Nanobody edits against an endo-polygalacturonase

The target was the endo-polygalacturonase of Diabrotica virgifera virgifera: MVFNGIKCTGSHGLSFSAGSNTNDHAKYATINNITFSNCELKDGAIGIHVKTKRGTGLITNVTYDHITMTGMQKDGIYINQDYGDVGNTTRDFQITNLKVSNVEGSIHGKGARAVHIVCNDKKCANWQWSNIDISGGAKDYCNFHPTGFDC

The starting nanobody, numbered sequentially like the target, was: QVQLQESGGGLVQAGGSLKLSCTASGLTDDITAMGWFRQIARKKREFVASIGINSGRTNYLDSVKGRFIISRDDAKNTLYLQMNSLKPEDTAVYYCAALEDYGLSTNAELYDYWGQGTQVTVSS

Folding the sequences together gives this model.
């Protein structure tokens, strides 16, 4: 699935989610082959947002390339296995082969972070990131470190 | 549309207690946390307490830790703040707030929805 040339103002950004707020939908979920390229975002909440809740599954082969984001009110890039504050025990989705390249822009929220990664290092692997230049906000946070990006 | 309404404020003597309530309507699956903030005069809103909608995990401002207890009643969509051992410096307008599409935060600037506030006055 390819999303090319998206332009948005005041949106929730380039996002997708997996899992549930409840424990009981134990179906294994797979998200594979998503590409966002040549996208421009202005004055939205979060630019790039990958979200997982409760459950298990695989998110793999996801690419963000040539993304411009300006005036973000919250984080620039937020990869969050604890979306909805479901707790550490729900960080069971595998997120592999996440490529993020040529991302530039700014965030305005002073308590927001340009890059914010909340990921179980036993479930996250092969993230190749390059040429990330997002200004503003507080210090980056990463509990898992992509290759090619100094957090 | 998310709407928040505080109640339970008032005048209380130092050492006394109050329980604030915040009724919520229109909460969506994207609301990740709720919290209490307070504002004295024209100063910035100060974080008081927060709670995660799904985990129940709480955070407190250091100066209220052990005196204030945040809680939620999911069935009534109501957020509470039990305030014990109140001090004159706790005098403020208290705001209920909700955080969308994020995680937990103590930063008021990230919260999306706000109530109109309720006055708490602690006399010495």

The structures and binding effects that follow, however plausible, were only predicted, never measured.

Round 1. We begin with E100D+Y102R, in the binder's CDR3. E100's backbone hydrogen-bonded to target K74, while Y102 packed against target K74, D75, Y78 and H116 and hydrogen-bonded to D75. The variant was predicted to bind far worse than its parent, the starting design. It had no reliable pose; perhaps arginine sat poorly beside the positive K74.

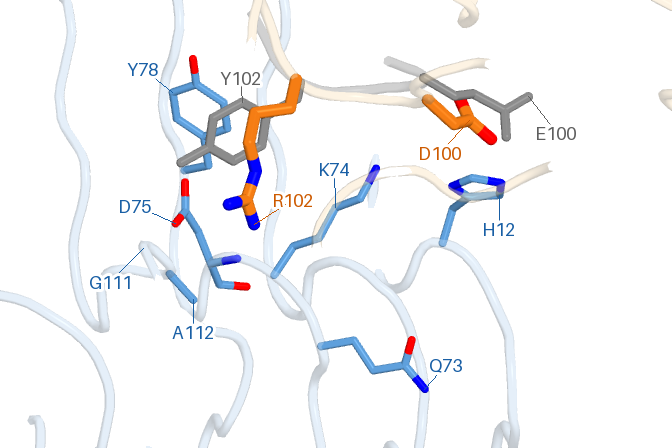
E100D+Y102R near target K74, D75 and Y78, with old side chains gray, new ones orange and target residues blue. Here and below, any dashes link polar atoms that lie close in one sampled model; a bond that most other predictions lack is treated as absent in the text.

Round 2. Y102I+L104I replaced that tyrosine and a leucine resting against target D85. Predicted affinity diminished versus the parent. The model could not place this variant confidently. Isoleucine has neither ring nor hydroxyl, which may have mattered at 102.

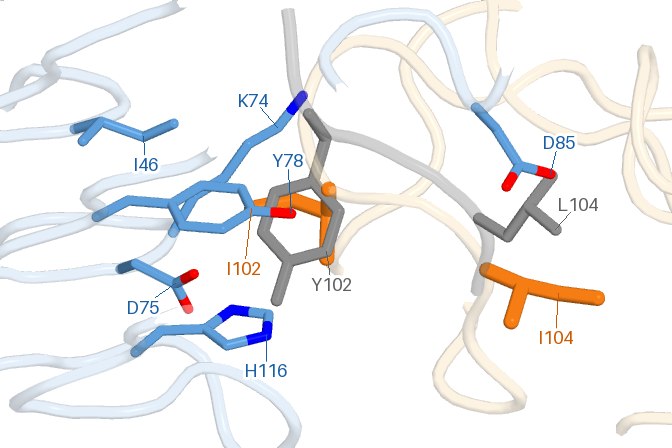
Y102I+L104I beside target K74, D75, Y78 and D85.

Round 3. R57F+D112P changed two residues that formed salt bridges, CDR2's R57 with target D85 and CDR3's D112 with target K74. The computed effect was strongly unfavorable. No dependable pose emerged, though neither uncharged replacement could have kept its bridge.

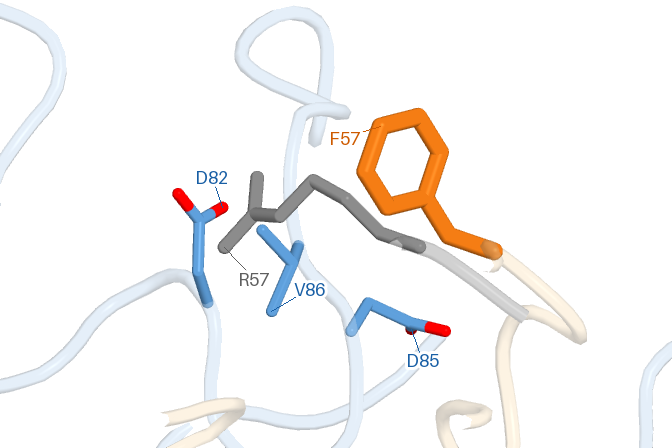
R57F near target D82, D85 and V86.

Round 4. Y102Q+D112Y altered two of the binder residues touching target K74. After these edits, the binder was expected to bind far more loosely. Its placement was uncertain, but losing both a ring and a negative charge around that lysine could explain the drop.

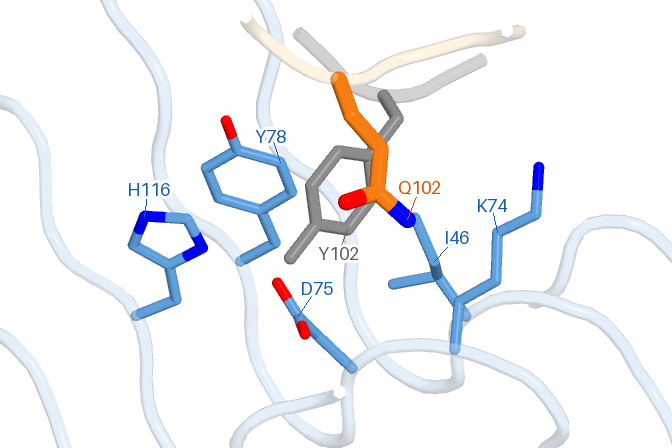
Y102Q overlaid on the parent's pose, with target K74, D75, Y78 and H116.

Round 5. R57E+L104W changed two residues that contacted target D85, one by charge and one by packing. Modeling suggested that the binder lost affinity. Without a trustworthy pose, repulsion between glutamate and D85 was only a guess, as was crowding by tryptophan.

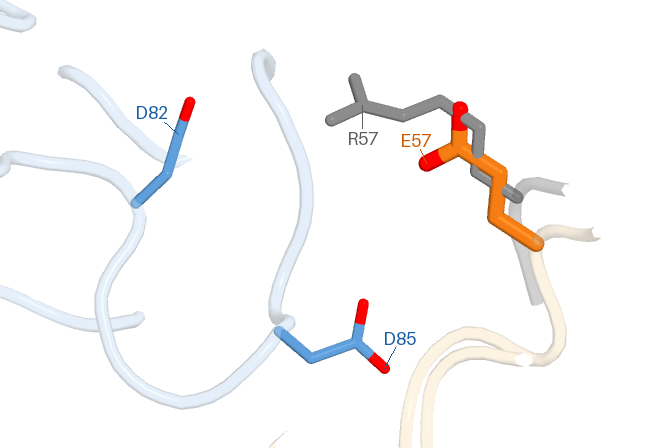
R57E next to target D82 and D85.

Round 6. In D29I+E109D, CDR1's D29 had just grazed target N21, and CDR3's E109 had hydrogen-bonded to the backbone of target K110. If I had to sum up the prediction in a word, it'd be neutral. I29 still grazed N21, while the shorter D109 lost the hydrogen bond, suggesting that bond contributed little here. The parent stayed.

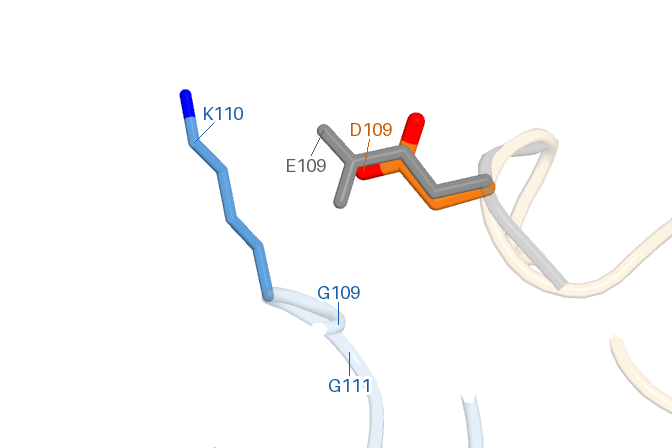
E109D alongside target G109, K110 and G111.

Round 7. N54V+Y102N paired another tyrosine replacement with an edit in CDR2, where N54 hydrogen-bonded to target G84's backbone and lay against V86. The variant was predicted to bind worse, and its pose was unresolved. Valine's side chain cannot hydrogen-bond, and asparagine offers less surface than tyrosine; either might have hurt.

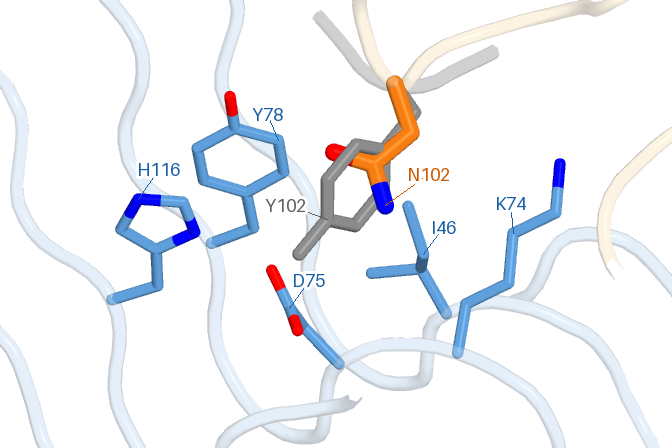
Y102N among target K74, D75, Y78 and H116.

Round 8. T32A+Y102G trimmed CDR1's T32, which leaned on target Y83 and G84, and removed the side chain that met target K74, D75, Y78 and H116. Computed affinity fell sharply. There was no convincing pose, plausibly because so much packing surface had gone.

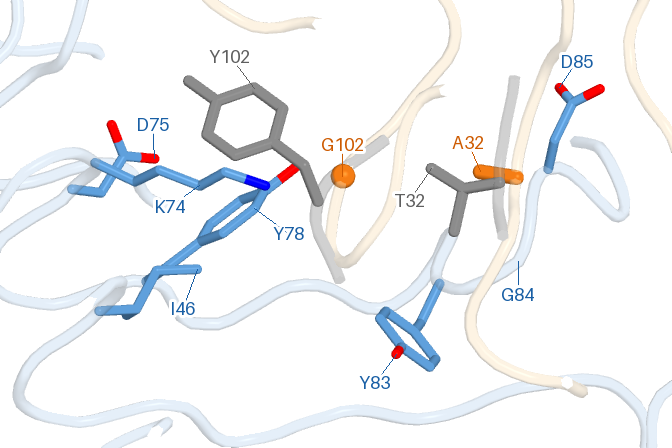
T32A+Y102G with target D75, Y78, Y83 and G84.

Round 9. L99M+Y102F changed a CDR3 leucine that brushed target K74 and removed the tyrosine hydroxyl, able to hydrogen-bond to target D75. The predicted effect was unfavorable. The pose was again uncertain. A ring alone may not suffice at 102, although M99 could share the blame.

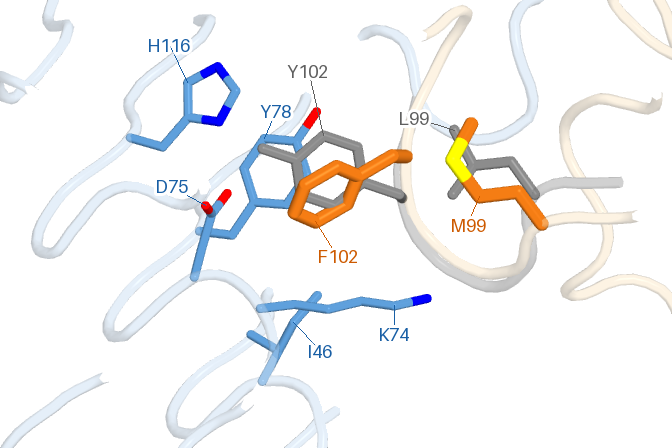
Y102F near target K74, D75 and Y78.

Round 10. In D30W+D101H, CDR1's D30 had scarcely reached target Y83, whereas CDR3's D101 had salt-bridged target K51 and hydrogen-bonded to H12 and Y83. The variant was expected to bind more loosely. No pose was credible, but a largely neutral histidine would be a poor partner for K51.

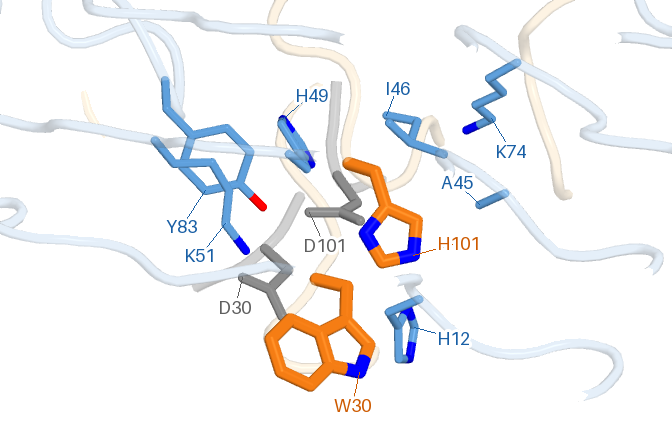
D30W+D101H around target H12, K51 and Y83.

Round 11. E100L+L110F replaced the glutamate whose backbone bonded to target K74 and a CDR3 leucine packed against target K74 and A112. Modeling suggested that the binder gained affinity, and this became the parent. L100 kept the backbone bond and added packing on target H12. F110 kept the leucine's contacts, reached target G111 and made its own backbone bond to K74. Binder N107 gained a bond to target K110's backbone, while some contacts with target G84 and D85 disappeared. Extra nonpolar packing around K74 probably helped, though neither edit was tested alone.

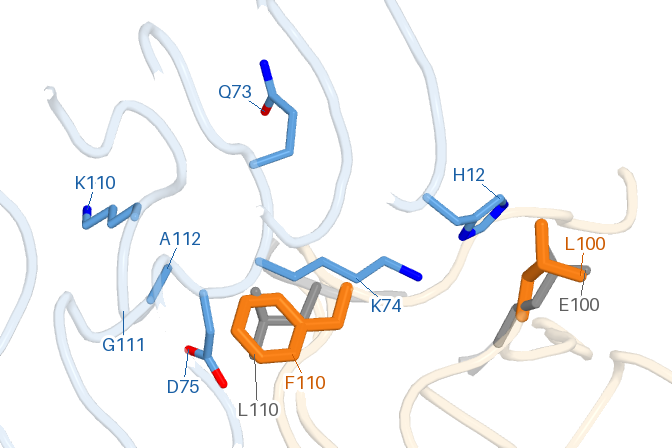
E100L+L110F with target H12, K74, G111 and A112.

Round 12. L104Y+E109R changed L104, now against target V86, and E109, which packed on target K110 and bonded to its backbone. In a word, the prediction was worse, and by a wide margin. Y104 found no lasting contact, while R109 kept the backbone bond and packed on target G109. Lost packing at 104, or a positive charge near K110, may have been responsible.

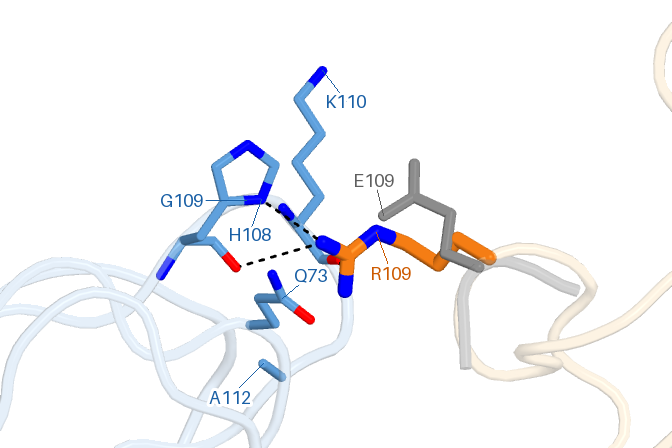
E109R beside target G109, K110 and A112.

Round 13. Y102W+G103M enlarged two CDR3 neighbors. Y102 now packed on target I46, K74, D75 and Y78 and hydrogen-bonded to D75 and H116; G103 skimmed target Y83 and G84. The variant was predicted to bind far worse. W102 added packing on target A112 and M103 on H116, but both hydrogen bonds from 102 vanished, as did binder N107's bond to target K110. Bulk apparently could not replace those polar contacts.

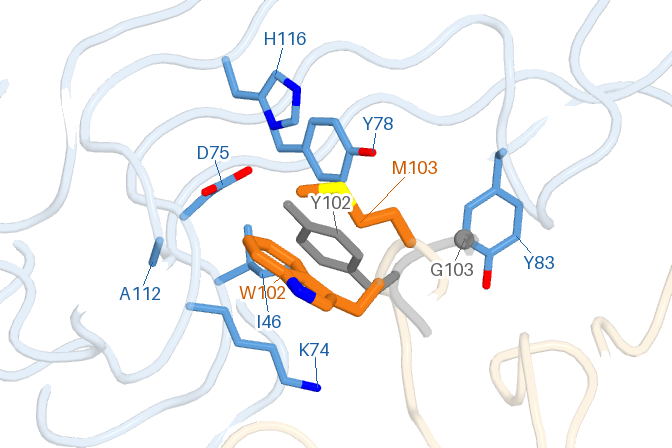
Y102W+G103M among target D75, Y78, A112 and H116.

Round 14. N54Y+G103P edited that same glycine and N54, which in this parent packed on and hydrogen-bonded to target N21, with a backbone bond to target R54. Predicted affinity improved greatly, making this the new parent. The pose shifted. Y54 held both N21 contacts and added target G84, though the R54 bond went, and P103 packed on target Y78. CDR1 engaged too: D29 salt-bridged target K53 and bonded to N21, and D30's backbone bonded to target Y83. Proline may have stiffened CDR3 while tyrosine bridged two target loops, but their contributions could not be separated.

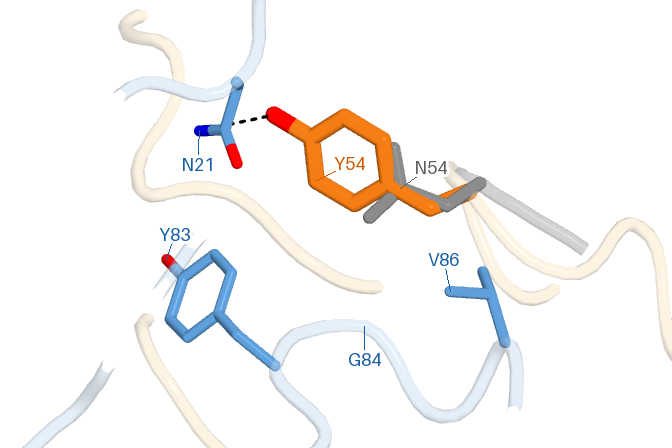
N54Y near target N21, Y83 and G84, with the earlier binder overlaid on the variant's pose.

Round 15. L100W+Y102H changed L100, which contacted target H12 and K74, and Y102, which packed on target K74, D75 and Y78 and hydrogen-bonded to D75. The computed effect was strongly unfavorable. Yet both replacements kept all those interactions, so the contacts did not explain the loss.

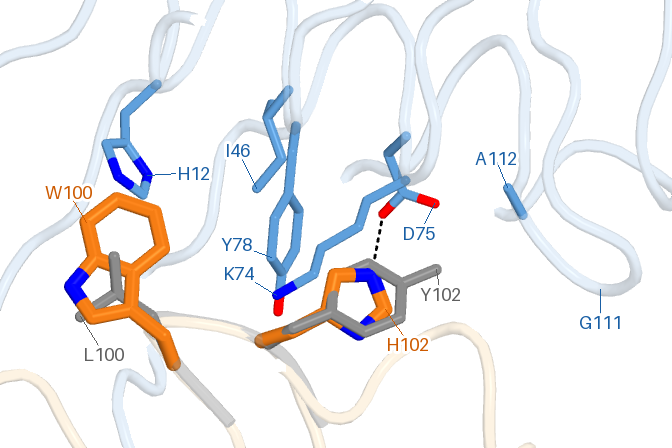
L100W+Y102H with target H12, K74, D75 and Y78.

Round 16. D101S+D112E altered two acids. D101 packed among target H49, K51 and Y83, salt-bridging K51 and hydrogen-bonding to Y83; D112 salt-bridged target K74. Afterward, the binder was expected to bind more loosely. E112 kept its bridge and added a bond to target H12, but S101 retained only Y83. Losing the K51 charge pair seemed the likelier cause.

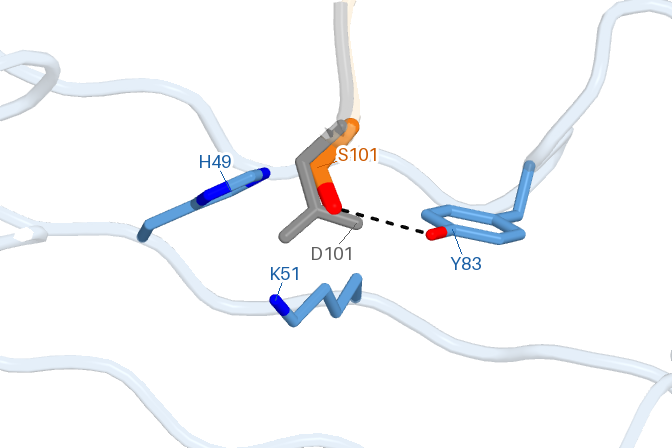
D101S facing target H49, K51 and Y83.

Round 17. D29P+Y54F changed two residues hydrogen-bonded to target N21; D29 also salt-bridged target K53, and Y54 packed on N21 and G84. Modeling suggested that the binder lost affinity. P29 kept only a backbone bond to N21, and F54 only packing on it. Removing the carboxylate and hydroxyl probably weakened this polar patch.

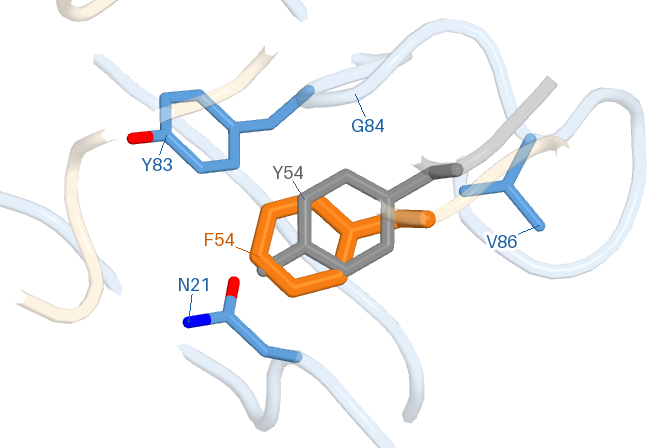
Y54F near target N21, Y83 and G84.

The best design overall came from round 14 and carried N54Y+E100L+G103P+L110F. It was predicted to bind far better than the start, with a moderately confident interface: QVQLQESGGGLVQAGGSLKLSCTASGLTDDITAMGWFRQIARKKREFVASIGIYSGRTNYLDSVKGRFIISRDDAKNTLYLQMNSLKPEDTAVYYCAALLDYPLSTNAEFYDYWGQGTQVTVSS

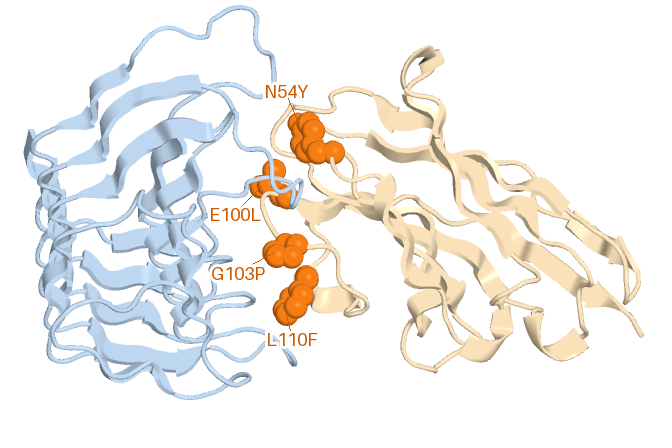
The final complex, with the target pale blue, the binder pale orange and side chains changed from the start as orange spheres.

So what does this target want? The predictions favored a CDR3 gathered around target K74, with nonpolar L100 against target H12, aromatic F110 against G111 and A112, and compact P103 against Y78. They favored acids facing the target's lysines: binder D101 at K51, D112 at K74, and D29 and D30 at K53. They also favored tyrosine, which both packs and hydrogen-bonds, at binder position 102 for target D75 and Y78, and at 54 for target N21.

Above all, they argued against replacing Y102, since every variant that did so fared worse. They also discouraged removing the charge at 101 or 112, or putting arginine at 109. Because edits always came in pairs, each single-position preference remains an inference.